# Designing a minibinder for a UPF0175 family protein

The target is a UPF0175 family protein from Chloroflexota.

Target sequence: MSSTHLELSAEWVNVLRPLADRSLDSFVKELAVLELYRRHLVSGGKAAELLGMERFEFIRYASRLGIPFMDMSPEEMADEAALVQTLR

Starting binder: SSPIKQLFNEVLKEIELIEKDIKKSENKEKLVNEVFDFIDKEVVKKQFKKLKKEIRKKKALSEEQKEELIKEIEEHEKDIKKLREEYLKKYN

The two are predicted to dock like this:
């Protein structure tokens, strides 16, 4: 088991510390995982695993923060070619 | 493959994965209701409603095409309600 350390300059710490409601390390980790999930770069299951949460616990938590569950982009939902394909 | 059906299949797959949490729960029926209340709010009342609204706006689709797509979404809404009843029976 190995880990990687990231160093944050004082400028970063000065911005983040007042915003964090927990250790800076936990706060930054959570922000990163939530953004990866928001961008569809990790699944809800992987995000939950990375944060040490149960799957439904994470899905509800992310939803409370405004990250929609099973989000289709407006472009995907409105894409005429994709919508017409459902009729065939 | 249709994006509407793909979205629905992803919802079904996610419910199946959440079932592991339900099986471990001390109050399984309560968790089933919480899960399906969440699905109703986030998928049916939010994503499906938004999708139906976008379909209705599409000028390039005929009214018949719009009706068929909306009907498909509404059948999936019914399928979710049916699945809820199945889970409540299974974990009652």
């Amino acid at each position: 088991m190995s880990s990687t350390h990231l160093e944050l300059s004082a400028e970063w710490v000065n911005v983040l510390r007042p915003l964090a409601d927990r250790s800076l390390d936990s706060f930054v980790k959570e922000l990163a995982v939530l953004e990866l999930y928001r961008r569809h770069l990790v699944s809800g299951g992987k995000a939950a695993e990375l944060l040490g949460m149960e799957r439904f616990e994470f899905i509800r938590y992310a939803s409370r923060l405004g990250i929609p569950f099973m989000d289709m982009s407006p472009e995907e939902m409105a894409d005429e070619a994709a919508l017409v394909q459902t009729l065939r | 493959s249709s994006p509407i059906k793909q979205l629905f299949n992803e919802v079904l797959k996610e419910i199946e994965l959440i079932e592991k949490d339900i099986k471990k729960s001390e109050n399984k029926e309560k968790l089933v209701n919480e899960v399906f209340d969440f699905i109703d709010k986030e998928v049916v009342k939010k994503q499906f409603k938004k999708l139906k609204k976008e379909i209705r706006k599409k000028k390039a689709l005929s009214e018949e095409q719009k009706e068929e797509l909306i009907k498909e979404i509404e059948e999936h809404e019914k399928d979710i309600k049916k699945l809820r009843e199945e889970y409540l029976k299974k974990y009652n």

All structures and binding effects described here are computed predictions, not measurements.

1. Binder E54, in helix 2, only grazes target A78. What follows from E to L at position 54? Prediction: A gain over the start, making this mutant the current lead. L54 lies against target P74, E75 and A78, and binder K58 gains a salt bridge to target D79. Leucine probably covers this patch better while removing a negative charge near the target's acids.

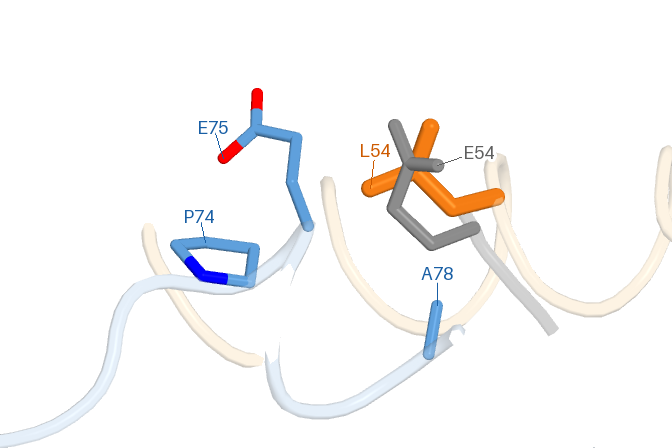
E to L at binder position 54 beside target P74, E75 and A78, with the old side chain gray, the new one orange and target residues blue. Each close-up shows one of several predicted models, with close polar atoms joined by dashes; the text counts only contacts that most of the models share.

2. Binder L51, also in helix 2, rests on target M77 and A78. How does L to F at position 51 fare? Prediction: The calculation disfavors it. F51 reaches target M72 and keeps M77 but leaves A78, and the binder shifts on the target. The ring may be too bulky for this spot.

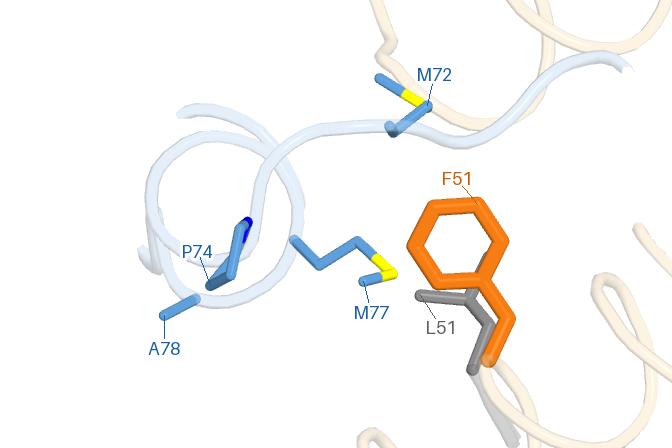
L to F at position 51, with target M72, P74, M77 and A78.

3. In helix 2, binder Q47 touches target M70 and P74 and hydrogen-bonds to the M72 backbone. What does Q to E at position 47 do? Prediction: A loss against the current lead. The binder moves, and E47 sits by target M70 and D71 without the hydrogen bond. In this setting, putting an acid beside D71 may be the cost.

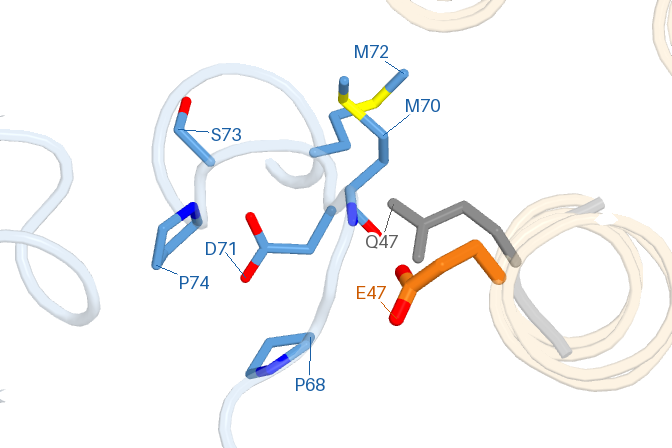
Q to E at position 47, with target M70, D71, M72, S73 and P74.

4. Binder D21, in helix 1, hydrogen-bonds to the backbone of target R55 and F56, close to the like charge of target E54. What comes of D to E at position 21? Prediction: This mutant is disfavored. E21 keeps those interactions and adds contact with R55, though the binder settles differently. The local contacts do not explain the result.

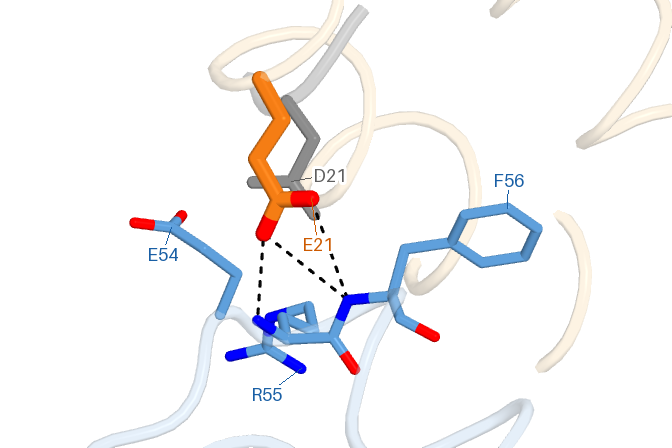
D to E at position 21, with target E54, R55 and F56.

5. Binder L69, in helix 3, leans on target A81 and Q85. What is the effect of L to P at position 69? Prediction: A loss. P69 meets target V84 instead, and the binding pose changes. Proline lacks the backbone NH that helices use for hydrogen bonding, so it probably distorts helix 3.

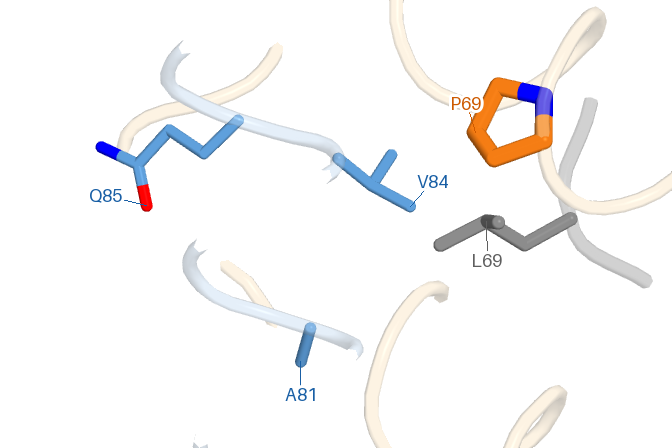
L to P at position 69, with target A81, V84 and Q85.

6. Binder L54 covers target P74, E75 and A78. How does L to D at position 54 compare? Prediction: It is disfavored by the calculation. D54 gives up that patch and only brushes target M77 as the binder repositions. Both acids tried here fall behind leucine, suggesting that the site prefers a nonpolar side chain.

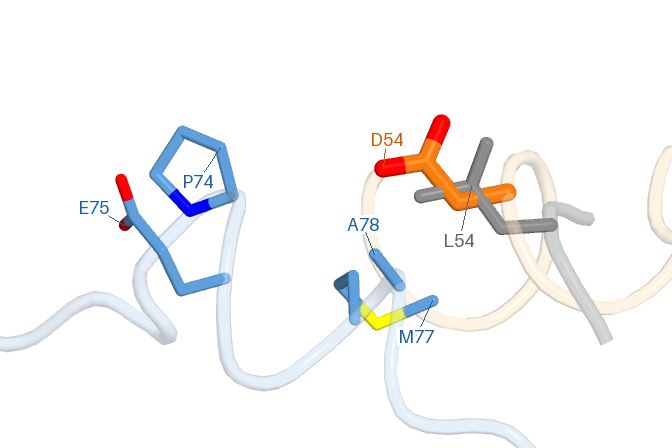
L to D at position 54, with target P74, E75, M77 and A78.

7. Binder E14 forms a salt bridge with target R55 and touches F69, while binder L17 also meets R55. Binder F38, in helix 2, nestles among target F56, I59, R60, S63 and F69, and the binder's loop residue A60 skims target T86. What happens with E to R at position 14, L to I at 17, F to E at 38 and A to L at 60 together? Prediction: A large loss, with no reliable placement of the binder. Charge reversal beside R55 and an acid in a largely nonpolar site are both plausible causes, but this mutant cannot separate the replacements.

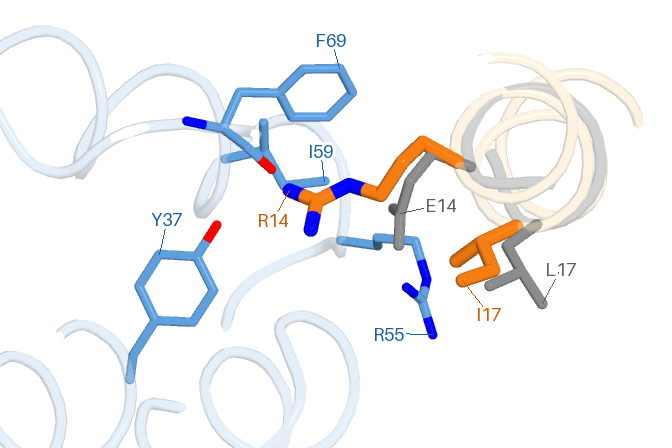
E to R at position 14 and L to I at 17, overlaid on the earlier pose, with target Y37, R55, I59 and F69.

8. Binder L7, in helix 1, contacts target M70 and M77. Where does L to P at position 7 leave the design? Prediction: The calculation strongly disfavors it. In a shifted pose, P7 lies by target M70, D71 and M72 and no longer reaches M77. Proline likely disturbs the helix and is too short to span the original methionines.

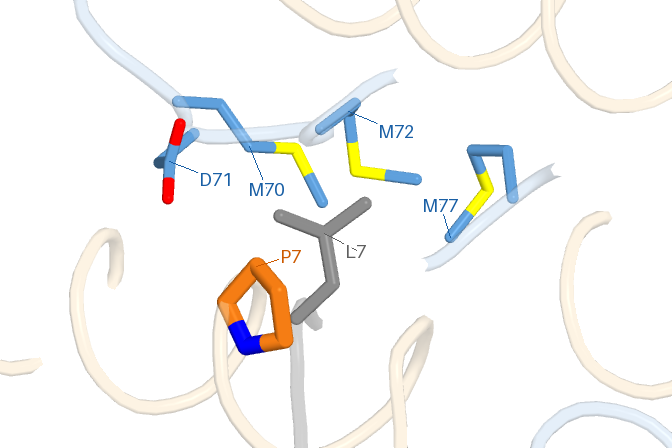
L to P at position 7, with target M70, D71, M72 and M77.

9. Binder D21 bonds to the backbone of target R55 and F56 despite the nearby acid, target E54. What about D to N at position 21? Prediction: The loss is large. The binder moves, and N21 loses the hydrogen bonds and hardly reaches these residues. A carboxylate is a stronger acceptor than an amide, which probably matters more here than relieving repulsion.

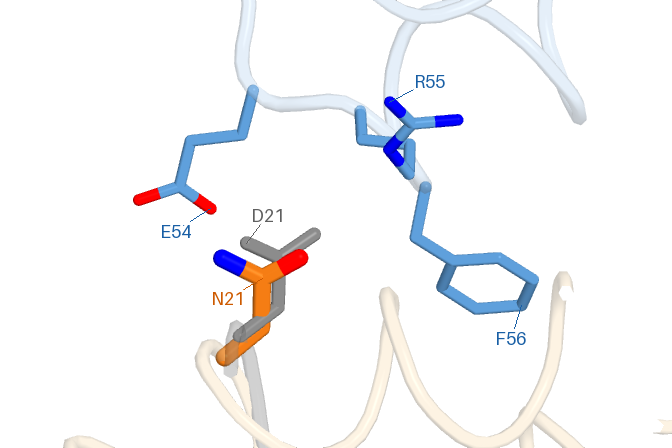
D to N at position 21, with target E54, R55 and F56.

10. Binder E10 sits near the like-charged target D71. Binder I18 touches target R55 and F56, binder L31 touches F56, and binder E68 hydrogen-bonds to target Q85 and pairs with R88. What results from E to Q at position 10, I to L at 18, L to V at 31 and E to V at 68? Prediction: The combination is disfavored. Q10 meets target M70, L18 keeps only F56, V31 has no lasting contact, and V68 just skims Q85. Thinner packing around F56 and the lost polar bonds may both contribute.

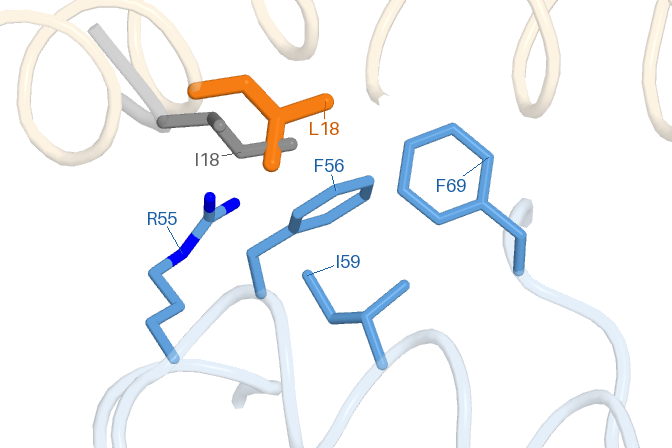
I to L at position 18, with target R55, F56, I59 and F69.

11. Binder L7 touches target M70 and M77, and binder E10 lies near target D71. Binder D21 bonds to the target's R55 and F56 backbone, while binder Q47 bonds to the M72 backbone and touches M70 and P74. How do L to Y at position 7, E to A at 10, D to E at 21 and Q to E at 47 fare together? Prediction: The calculation favors this mutant, which becomes the current lead. Y7 keeps both methionines, A10 removes a charge near D71, and E21 retains its backbone bonds. E47 now lies along target S73, P74 and M77. The replacements at 21 and 47 were each disfavored alone, so context appears to matter, and no single change can be credited.

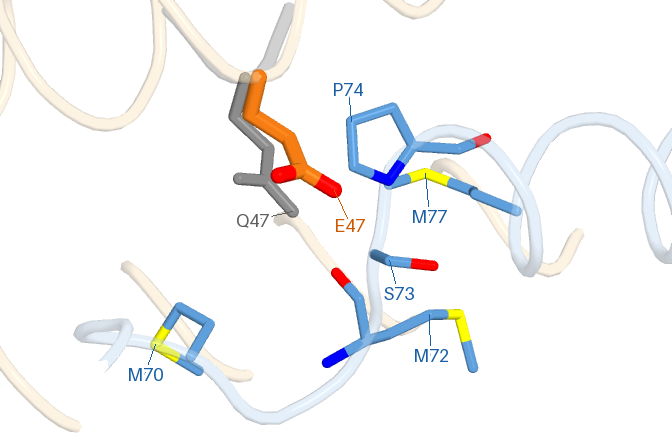
Q to E at position 47, with target M70, M72, S73, P74 and M77.

12. In the current lead, binder L51 still contacts target M77 and A78. What does L to A at position 51 bring? Prediction: A gain, and the replacement is carried forward. A51 fits against target P74 and M77, while binder I4, Y7 and F48 pick up target A81, M72 and M77, respectively. A small side chain probably lets the surfaces close together, consistent with the predicted loss for phenylalanine.

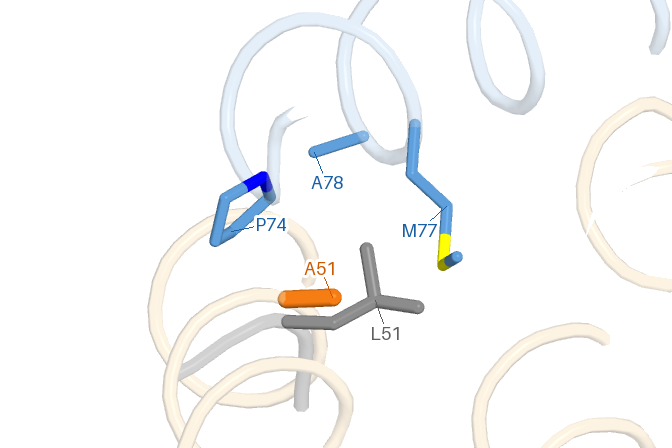
L to A at position 51, with target P74, M77 and A78.

13. Binder F38 is surrounded by target F56, I59, R60, S63 and F69. How does F to A at position 38 turn out? Prediction: It is strongly disfavored, and no dependable binding pose emerges. A methyl group presumably cannot fill the space the ring occupies. This single replacement points to F38 as an anchor.

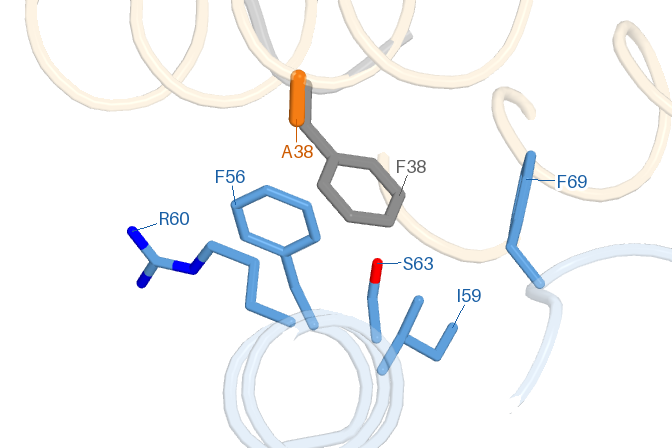
F to A at position 38, overlaid on the earlier pose, with target F56, I59, R60, S63 and F69.

14. Binder K50, in helix 2, touches target P74. What is the effect of K to W at position 50? Prediction: Essentially neutral, so the current lead stands. W50 keeps P74 and adds a hydrogen bond to target E75. That bond may be worth little if it is exposed to competing water.

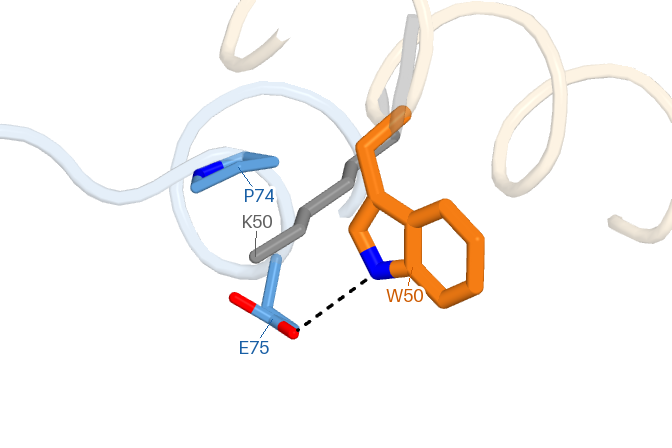
K to W at position 50, with target P74 and E75.

15. Binder I4 meets target M77 and A81, binder A10 grazes target M70, and binder I18 and L31 both contact target F56. What follows from I to V at position 4, A to W at 10, I to H at 18 and L to I at 31? Prediction: A large loss, leaving the binder's position uncertain. Tryptophan may crowd M70, or polar histidine may suit F56 poorly, but the cause is not isolated.

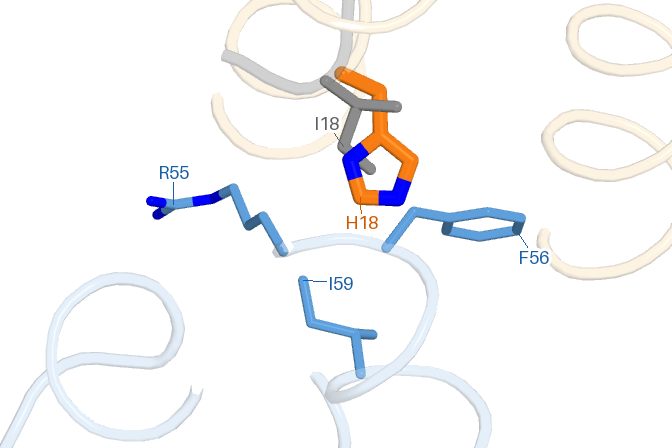
I to H at position 18, overlaid on the earlier pose, with target R55, F56 and I59.

16. Binder V11, in helix 1, rests against target M70. What does V to L at position 11 do? Prediction: There is no appreciable change, and valine stays. L11 reaches target F69 as well, but binder I39 and V43 lose touch with it. The exchange probably cancels out.

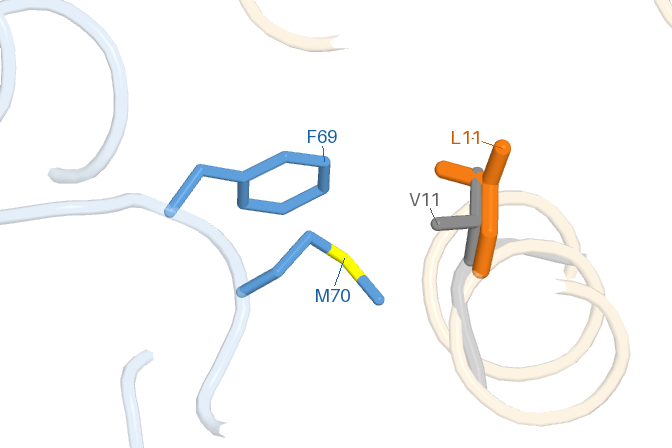
V to L at position 11, with target F69 and M70.

The best design overall is mutant 12, which carries Y7, A10, E21, E47, A51 and L54. It shows a large predicted gain over the start, and its interface is modelled with confidence.

Final binder: SSPIKQYFNAVLKEIELIEKEIKKSENKEKLVNEVFDFIDKEVVKKEFKKAKKLIRKKKALSEEQKEELIKEIEEHEKDIKKLREEYLKKYN

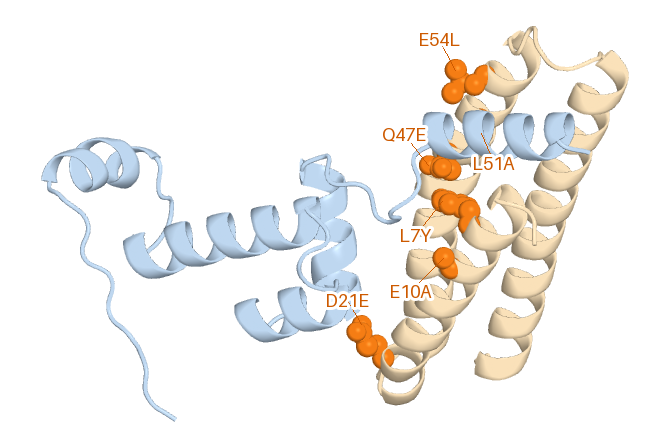
The final complex, with the target pale blue, the binder pale orange and side chains that differ from the start as orange spheres.

The predictions favor a binder that covers two regions of this target. Around target F56, I59 and F69, they favor the large aromatic F38, flanked in the model by nonpolar binder I18, L31, V35, I39 and V43. Binder position 21 appears to need an acid for the backbone of target R55 and F56. Binder E14 and E34 form modelled salt bridges with target R55 and R60, though neither is tested alone.

Along target M70 to A78, the predictions favor close nonpolar packing: leucine or tyrosine at binder position 7, valine or leucine at 11, a small residue at 51 and leucine at 54. They disfavor proline at helical positions 7 and 69, phenylalanine at 51, acids at 54, asparagine at 21 and removal of the ring at 38. Glutamate at 21 and 47 is favored only as part of a combination, and extra bulk at 11 or 50 brings no predicted gain.